The target was a hemerythrin family protein from a Rhodocyclaceae bacterium.

Target sequence: MQTIQWSADYSVGDDEIDRQHRQLIAVINRLGQLLSGGVDADGATPQQIFDMLADYVTSHFAYEEQRMIDAGYPLDKVEAHRGEHRRILKSLQRFEMQLEDGDDAALEELMPFLYGDWLTNHICAVDSDYADTLAAARKPG

Starting binder: QYDEEANALYQLLEQAARALRRGGRRSIERAAGFVEEAQRRLPNVRSPEQFSIIQDFIELYQPKVAKARRQ

Folding the sequences together gives this model.
Amino acid sequence: MQTIQWSADYSVGDDEIDRQHRQLIAVINRLGQLLSGGVDADGATPQQIFDMLADYVTSHFAYEEQRMIDAGYPLDKVEAHRGEHRRILKSLQRFEMQLEDGDDAALEELMPFLYGDWLTNHICAVDSDYADTLAAARKPG
Amino acid sequence: QYDEEANALYQLLEQAARALRRGGRRSIERAAGFVEEAQRRLPNVRSPEQFSIIQDFIELYQPKVAKARRQ
Repeated sequence: MQTIQWSADYSVGDDEIDRQHRQLIAVINRLGQLLSGGVDADGATPQQIFDMLADYVTSHFAYEEQRMIDAGYPLDKVEAHRGEHRRILKSLQRFEMQLEDGDDAALEELMPFLYGDWLTNHICAVDSDYADTLAAARKPG
Repeated sequence: QYDEEANALYQLLEQAARALRRGGRRSIERAAGFVEEAQRRLPNVRSPEQFSIIQDFIELYQPKVAKARRQ
């Protein structure tokens, strides 16, 4: 599986959010290495890497939401963003249950979900929107 | 840079994987359709990184669909 390389295209202009996005991309890359019978360089199981992902996602979403509030992002847009976060977390809970049941094919469904809903849509589209708003919030008006 | 075609193809690939997991003749034919559509649209993906990742998924799923259809 092709590895995702961090680049400026993923940056939202916030050092801590960018650091957390880099961490999440690194965990996604570790899960991607397990597809087609690959092995993790540190010997972690799919369940162990998934548990790390779920922890990082939960902490990241909470940080991101608070950062948006602190920057004065419109509250109706913060709530819409929280709604997307809840949907992603609910899907991760479903994948957790499938992996716990020993359904190795669950990883094959999880990975397109992570690349689509999280990386491509959430980081590249949704987070790009608030990055512009954060920059504008420092201006009068 | 957001690539909305890549996002759409990841949704097709997720549906293909779900259909393969469910199994059965109708689900396997749906999975084949999702993979075929993703293959057909792949040239429209503008990000080289996303193109390569989506291509890897198609290459992962195509033999699984073919094996399942032989049943």

All structures and binding effects described here are predictions, and none was measured.

In the Glu49Asp variant, the binder's predicted hold on the target was essentially unchanged. Glu49, in the binder's third helix, had packed against target Ile4 and hydrogen-bonded to the target's Tyr10 and Gln5 backbone. The shorter aspartate only grazed Gln5, so those contacts apparently contributed little overall.

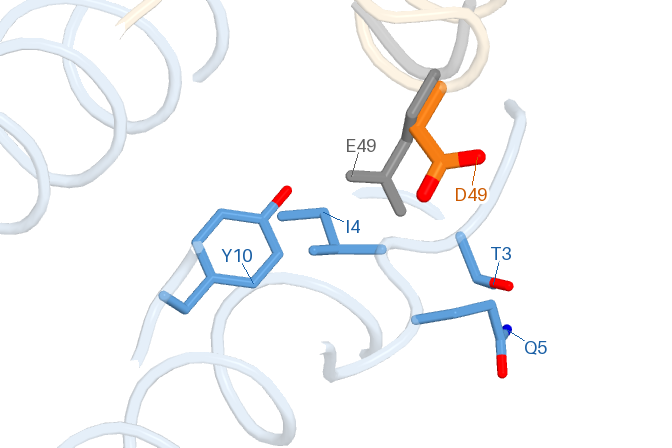
Glu49Asp near target Ile4, Gln5 and Tyr10, with the old side chain gray, the new one orange and target residues blue. Throughout, dashed lines are the polar contacts of just the one model drawn; some don't hold up in repeat predictions, and the text doesn't count them.

Engineered into the parent sequence, Leu13Met + Arg21Tyr + Tyr61His greatly loosened predicted binding, leaving no reliable pose. In the binder's first helix, Leu13 had touched target Pro112, and Arg21 had formed salt bridges with target Asp103 and Glu109. Tyr61, in the third, had hydrogen-bonded to the target's Glu108 backbone. Losing the positive charge was one plausible cause.

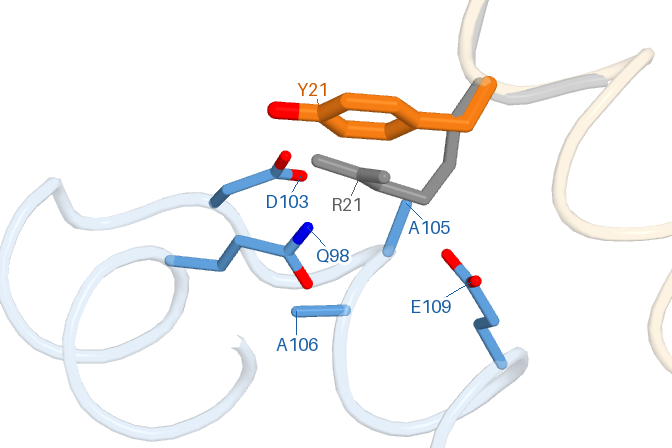
Arg21Tyr overlaid on the parent pose, near target Asp103 and Glu109.

As for Arg21Met + Glu49Met + Lys64Gln, the binder was predicted to bind far worse and could not be placed with confidence. Neutral side chains could not reproduce the salt bridges from Arg21, or from Lys64 to target Glu108, which suggested that this acidic surface favored positive partners.

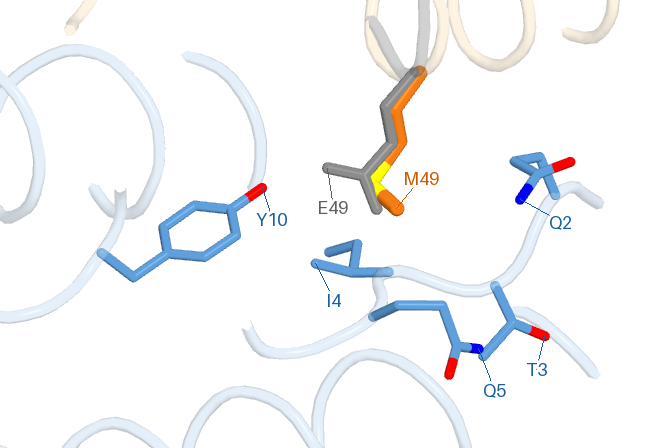
Glu49Met overlaid on the parent pose, near target Ile4, Gln5 and Tyr10.

Computed for Tyr2Gln + Glu14Val + Ala17Tyr: much weaker binding, with no dependable complex. Tyr2, in the binder's opening loop, had covered target Thr120, Asn121, Cys124 and Ala125. Along the first helix, Glu14 had touched target Phe113 and Ala17 target Glu109. Valine removed a charge repulsion with target Glu109 and Asp117, but losing one ring and crowding another into position 17 may have outweighed that.

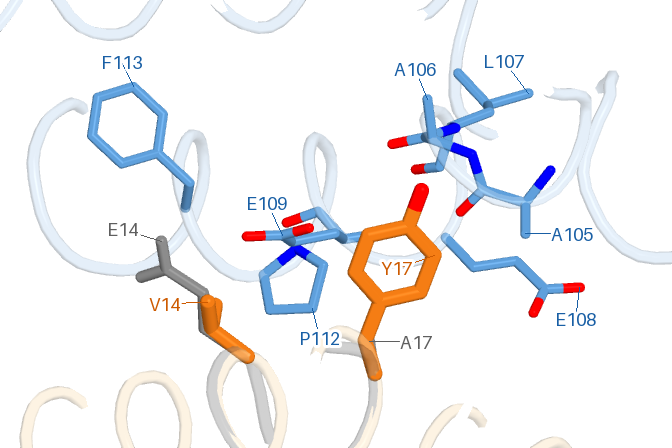
Glu14Val and Ala17Tyr overlaid on the parent pose, near target Glu109 and Phe113.

With Phe57Arg + Leu60Phe + Tyr61Phe, the binder was predicted to hold the target far less firmly, and its position became uncertain. All three lay in the third helix, where Leu60 and Tyr61 had contacted target Glu108. Phe57 had nestled among target Met1, Leu35, Met111, Pro112 and Tyr115, a hydrophobic pocket probably ill suited to arginine.

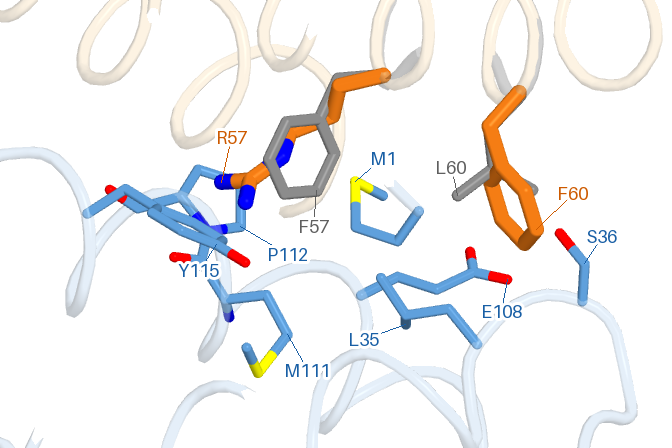
Phe57Arg and Leu60Phe overlaid on the parent pose, near target Leu35, Met111 and Tyr115.

In the Glu14Leu + Ala17Val + Glu49Asp variant, the predicted hold was much weaker and no convincing pose emerged. Asp49 had been tolerated alone, so suspicion fell on the first helix, where branched valine may have fitted poorly against target Glu109.

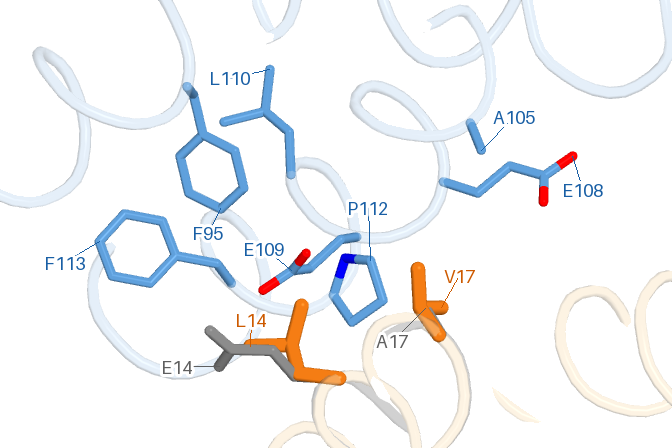
Glu14Leu and Ala17Val overlaid on the parent pose, near target Glu109 and Phe113.

Introduced into the parent sequence, Tyr2Phe + Gln50Tyr + Tyr61Leu sharply loosened predicted binding, and the complex was left undefined. Gln50, in the third helix, had only brushed target Tyr10, Leu119 and Thr120. A tyrosine might have been too large there, although the other two mutations also removed hydroxyls from the interface.

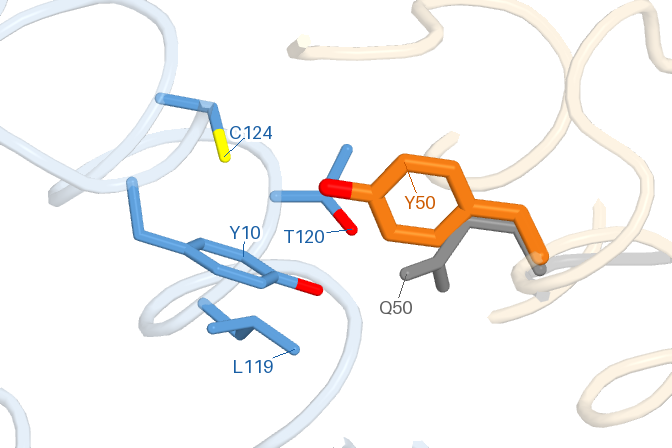
Gln50Tyr overlaid on the parent pose, near target Tyr10, Leu119 and Thr120.

As for Tyr2His + Ala17Leu + Arg21Met, the modelled binder ended up binding far worse, without a trustworthy pose. The variant shrank the ring beside target Thr120 and put bulky, uncharged residues opposite target Glu109. Any of these could have been responsible.

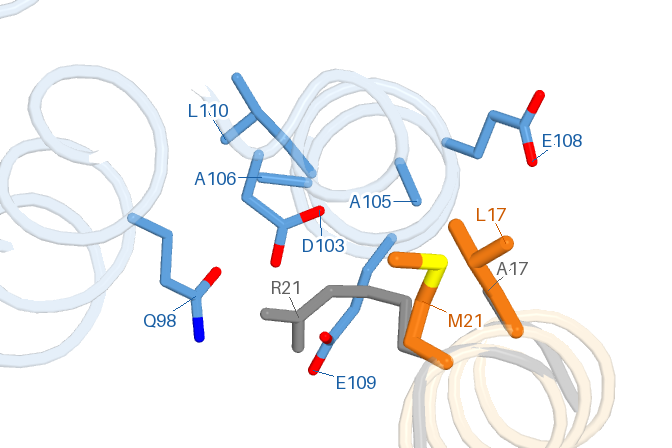
Arg21Met and Ala17Leu overlaid on the parent pose, near target Asp103 and Glu109.

Computed for Leu13Ile: weaker binding to the target. Isoleucine still packed against target Pro112, and binder Tyr61 gained packing with target Glu108, so the contacts did not explain the decline. Branching close to the backbone may have suited the helix less well.

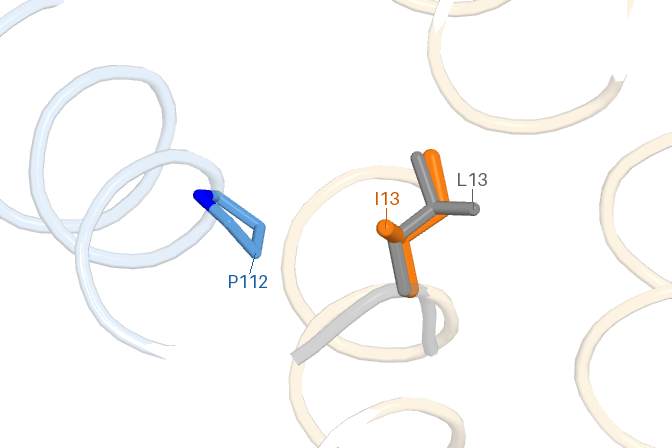
Leu13Ile beside target Pro112.

With Glu49Gln, the binder held the target more firmly in the prediction, and this became the parent sequence. Glutamine kept the packing with target Ile4 and both hydrogen bonds, and added packing with target Gln5. Elsewhere, the backbone of binder Gln1 gained a hydrogen bond to target Asp9, while binder Ile53 lost touch with target Gln2. The amide probably offered glutamate's reach without the cost of partly burying a charge.

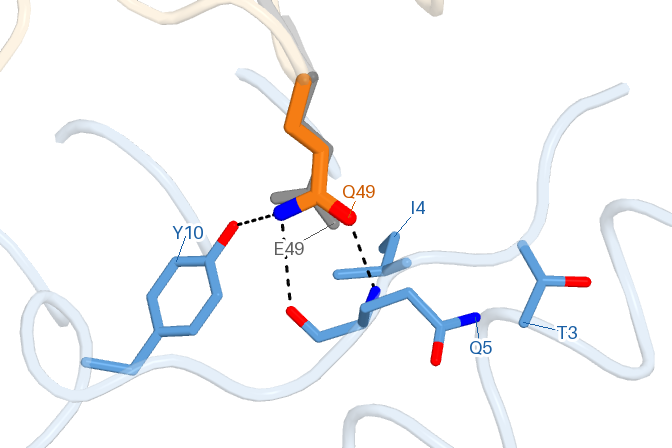
Glu49Gln near target Ile4, Gln5 and Tyr10.

In the Leu60Phe variant, the predicted hold was weaker. Leu60 had now been resting against target Leu35, and phenylalanine reached both that residue and target Glu108. However, binder Leu13 lost its contact with target Pro112, which binder Glu14 picked up, hinting that the larger ring shifted the fit.

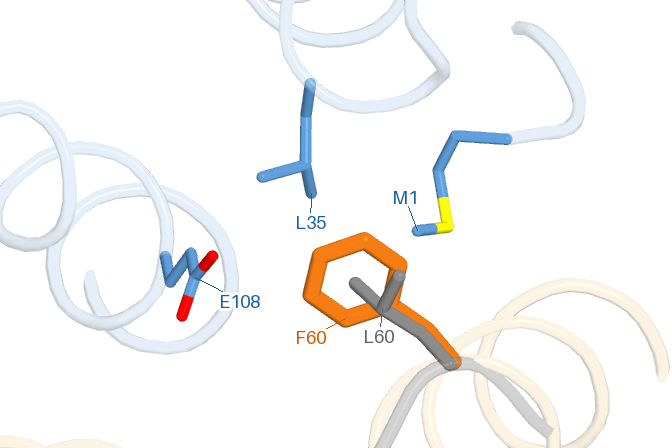
Leu60Phe near target Leu35 and Glu108.

Engineered into the parent sequence, Asn7Phe + Gln50His + Ile53Val tightened predicted binding, and all three were carried forward. In the first helix, Asn7 had touched only target Thr120, whereas phenylalanine also covered Gly116, Asp117 and Asn121. His50 kept the hydrogen bond that Gln50 had been making to target Tyr10, added one to Thr120 and packed against Ile4, though binder Gln49 lost its own bond to Tyr10. Val53, despite being smaller, extended its contacts from target Tyr115 to Gln2, Thr3 and Ile4. A closer fit seemed likely, but no single mutation could be credited.

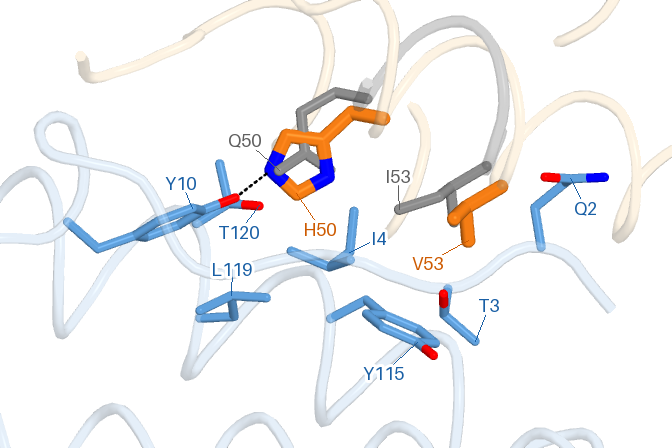
Ile53Val and Gln50His near target Ile4, Tyr10, Tyr115 and Thr120.

As for Leu60Phe in this new background, the binder was again predicted to bind worse. Leucine had been touching target Glu108, and the ring added target Leu35. The contacts gave no reason for the loss, but touching more residues was evidently not enough.

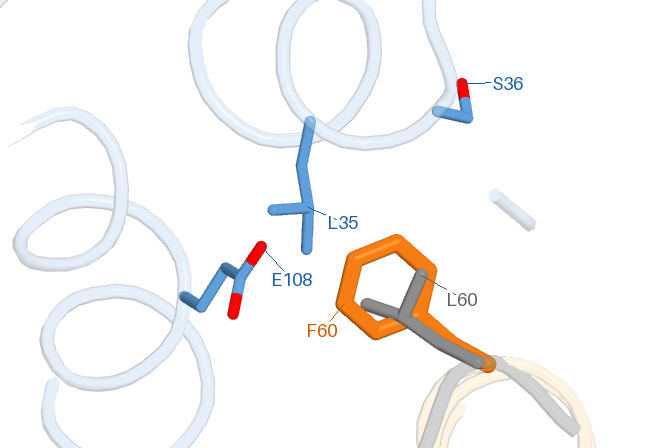
Leu60Phe near target Leu35, Ser36 and Glu108.

Computed for Phe7Asn + Val53Ile + Phe57His: far weaker binding, with no credible placement. The first two mutations restored residues that had supported a pose before. That pointed, without proof, to histidine being too polar for the pocket around target Met111 and Tyr115.

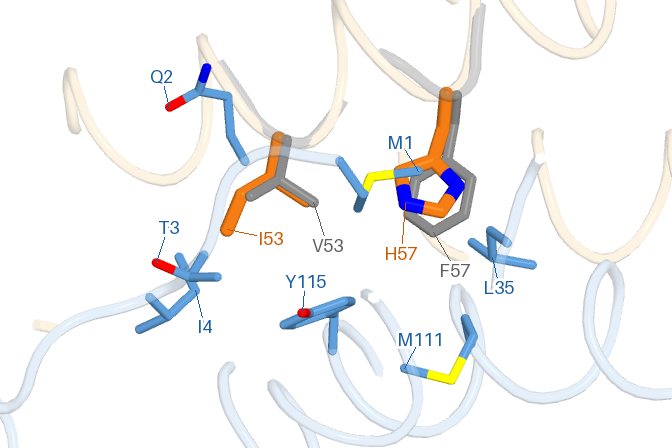
Phe57His and Val53Ile overlaid on the parent pose, near target Ile4, Met111 and Tyr115.

With Arg21Lys + Asp56Ser + Tyr61Phe, the modelled binder held the target more firmly, giving the next parent sequence. Lys21 kept the salt bridge to target Asp103 and packed against it, but gave up the bridge to Glu109. Ser56, in the third helix, retained aspartate's contact with target Met1 and hydrogen bond to the Gln2 backbone, while no longer packing on Gln2. Phe61 traded a hydrogen bond for packing against target Glu108, which binder Ala17 now also touched and Leu60 largely released. Shedding a negative charge against an acidic target may have helped, though the mutations were not separated.

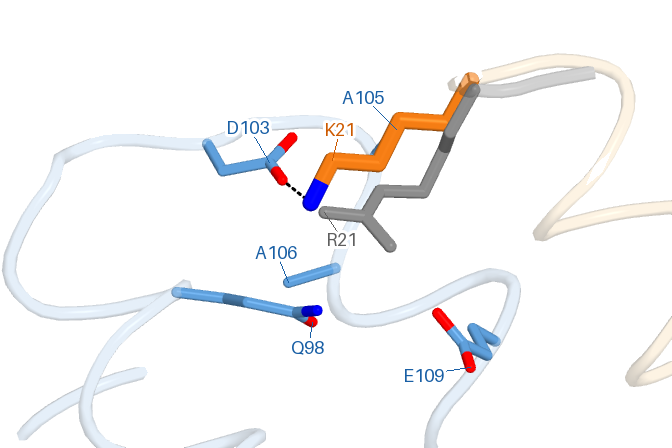
Arg21Lys near target Asp103, Ala105 and Glu109.

In the Gln1Ser + Ser52Gly + Leu60Phe variant, the predicted hold was about the same, and the parent sequence was kept. Ser1 lost the backbone hydrogen bond to target Asp9, Gly52 scarcely reached target Gln2, and binder Tyr2 slipped off target Asn121. Phe60 packed against target Leu35 and Glu108, where leucine had made only glancing contact. These changes either offset one another or mattered little.

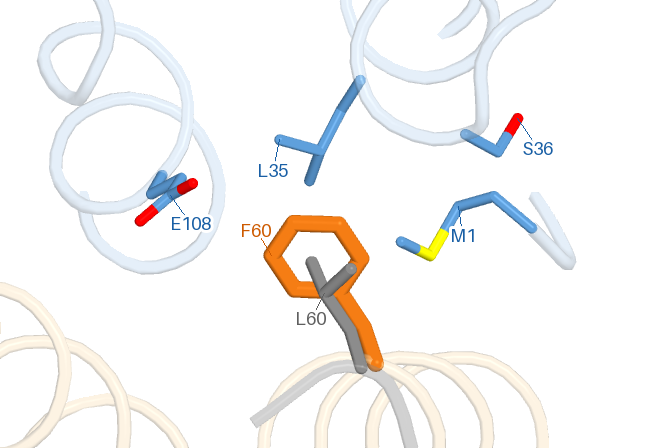
Leu60Phe near target Met1, Leu35 and Glu108.

Built into the parent sequence, Tyr2Lys + Leu60Phe + Lys64Arg loosened predicted binding. Lys2 found no stable contact on the target patch that tyrosine had covered, and binder Gln1 lost its bond to target Asp9. Arg64 kept the salt bridge to target Glu108 but not the packing, while Phe60 again reached target Leu35 and Glu108. Release of the binder's opening loop was a plausible cause, though not an isolated one.

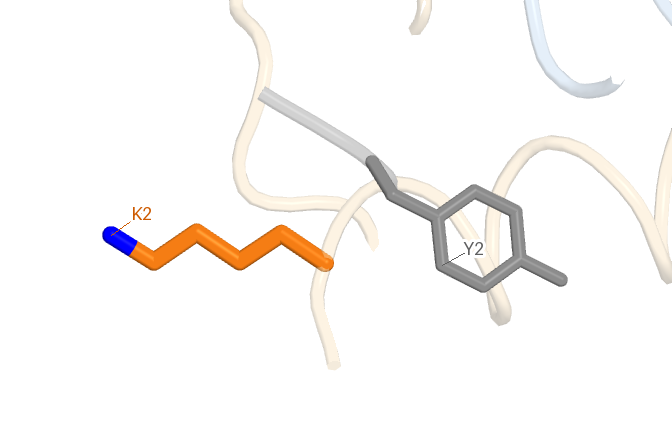
Tyr2Lys with the old binder overlaid on the new pose and no target residue near enough to draw.

As for Tyr2Phe + Glu14Lys + Phe57Asn, predicted binding ended up far worse, with no settled pose. Lysine might have complemented target Glu109, but any benefit was hidden. Asparagine could hardly fill the hydrophobic pocket that Phe57 had occupied, and position 2 lost its hydroxyl as well.

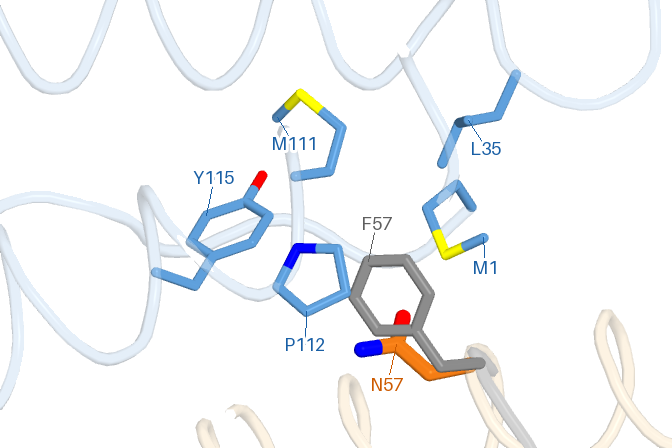
Phe57Asn overlaid on the parent pose, near target Leu35, Met111 and Tyr115.

Computed for Gln1Asn + Tyr10His + Ala17Asn: much weaker binding, and no well-defined complex. Binder Tyr10, in the first helix, had lain across target Pro112, Tyr115 and Gly116, and Ala17 against target Glu108 and Glu109. A smaller ring at the first site or a larger residue at the second could have spoiled the fit.

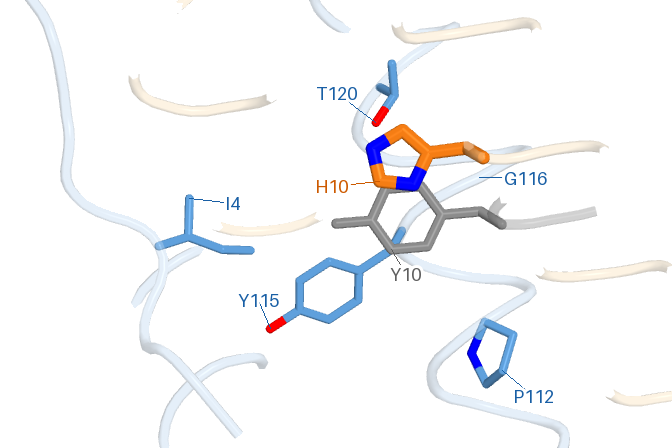
Tyr10His overlaid on the parent pose, near target Pro112, Tyr115 and Gly116.

The best design carried Asn7Phe + Arg21Lys + Glu49Gln + Gln50His + Ile53Val + Asp56Ser + Tyr61Phe. It had a confidently modelled interface and was predicted to bind far better than the starting binder.

Final binder: QYDEEAFALYQLLEQAARALKRGGRRSIERAAGFVEEAQRRLPNVRSPQHFSVIQSFIELFQPKVAKARRQ

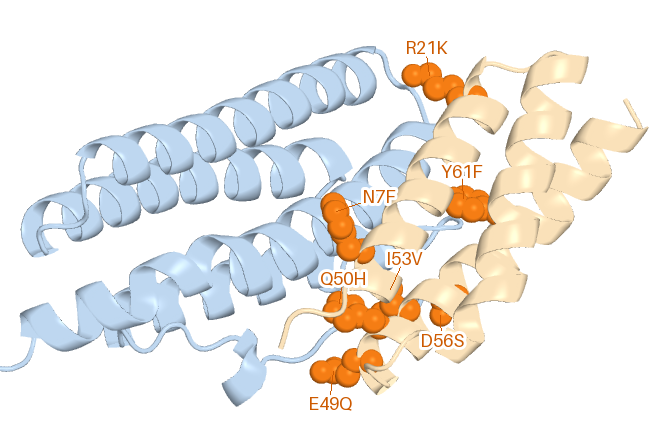
The final complex, with the target pale blue, the binder pale orange and side chains that differ from the start as orange spheres.

Overall, the predictions favored aromatic binder residues against the target's surface from Met111 to Ala125: Phe57 in the hydrophobic pocket, Tyr10 over Pro112 and Gly116, and Phe7 and Tyr2 around Thr120, with Leu13 alongside. The target's N-terminal stretch was best met by neutral residues, with Gln49, His50 and Ser56 supplying hydrogen bonds and a compact Val53 supplying packing. Its acidic Asp103, Glu108 and Glu109 were matched by binder Lys21, Lys64 and Arg18, respectively, with a small Ala17 and with Phe61 against Glu108.

The predictions argued against polar residues at binder position 57, larger ones at 17, uncharged ones at 21 and replacing Tyr2, although all those warnings came from combined mutations. Tested alone, isoleucine at 13 and phenylalanine at 60 each weakened predicted binding, so leucine was the preferred choice at both.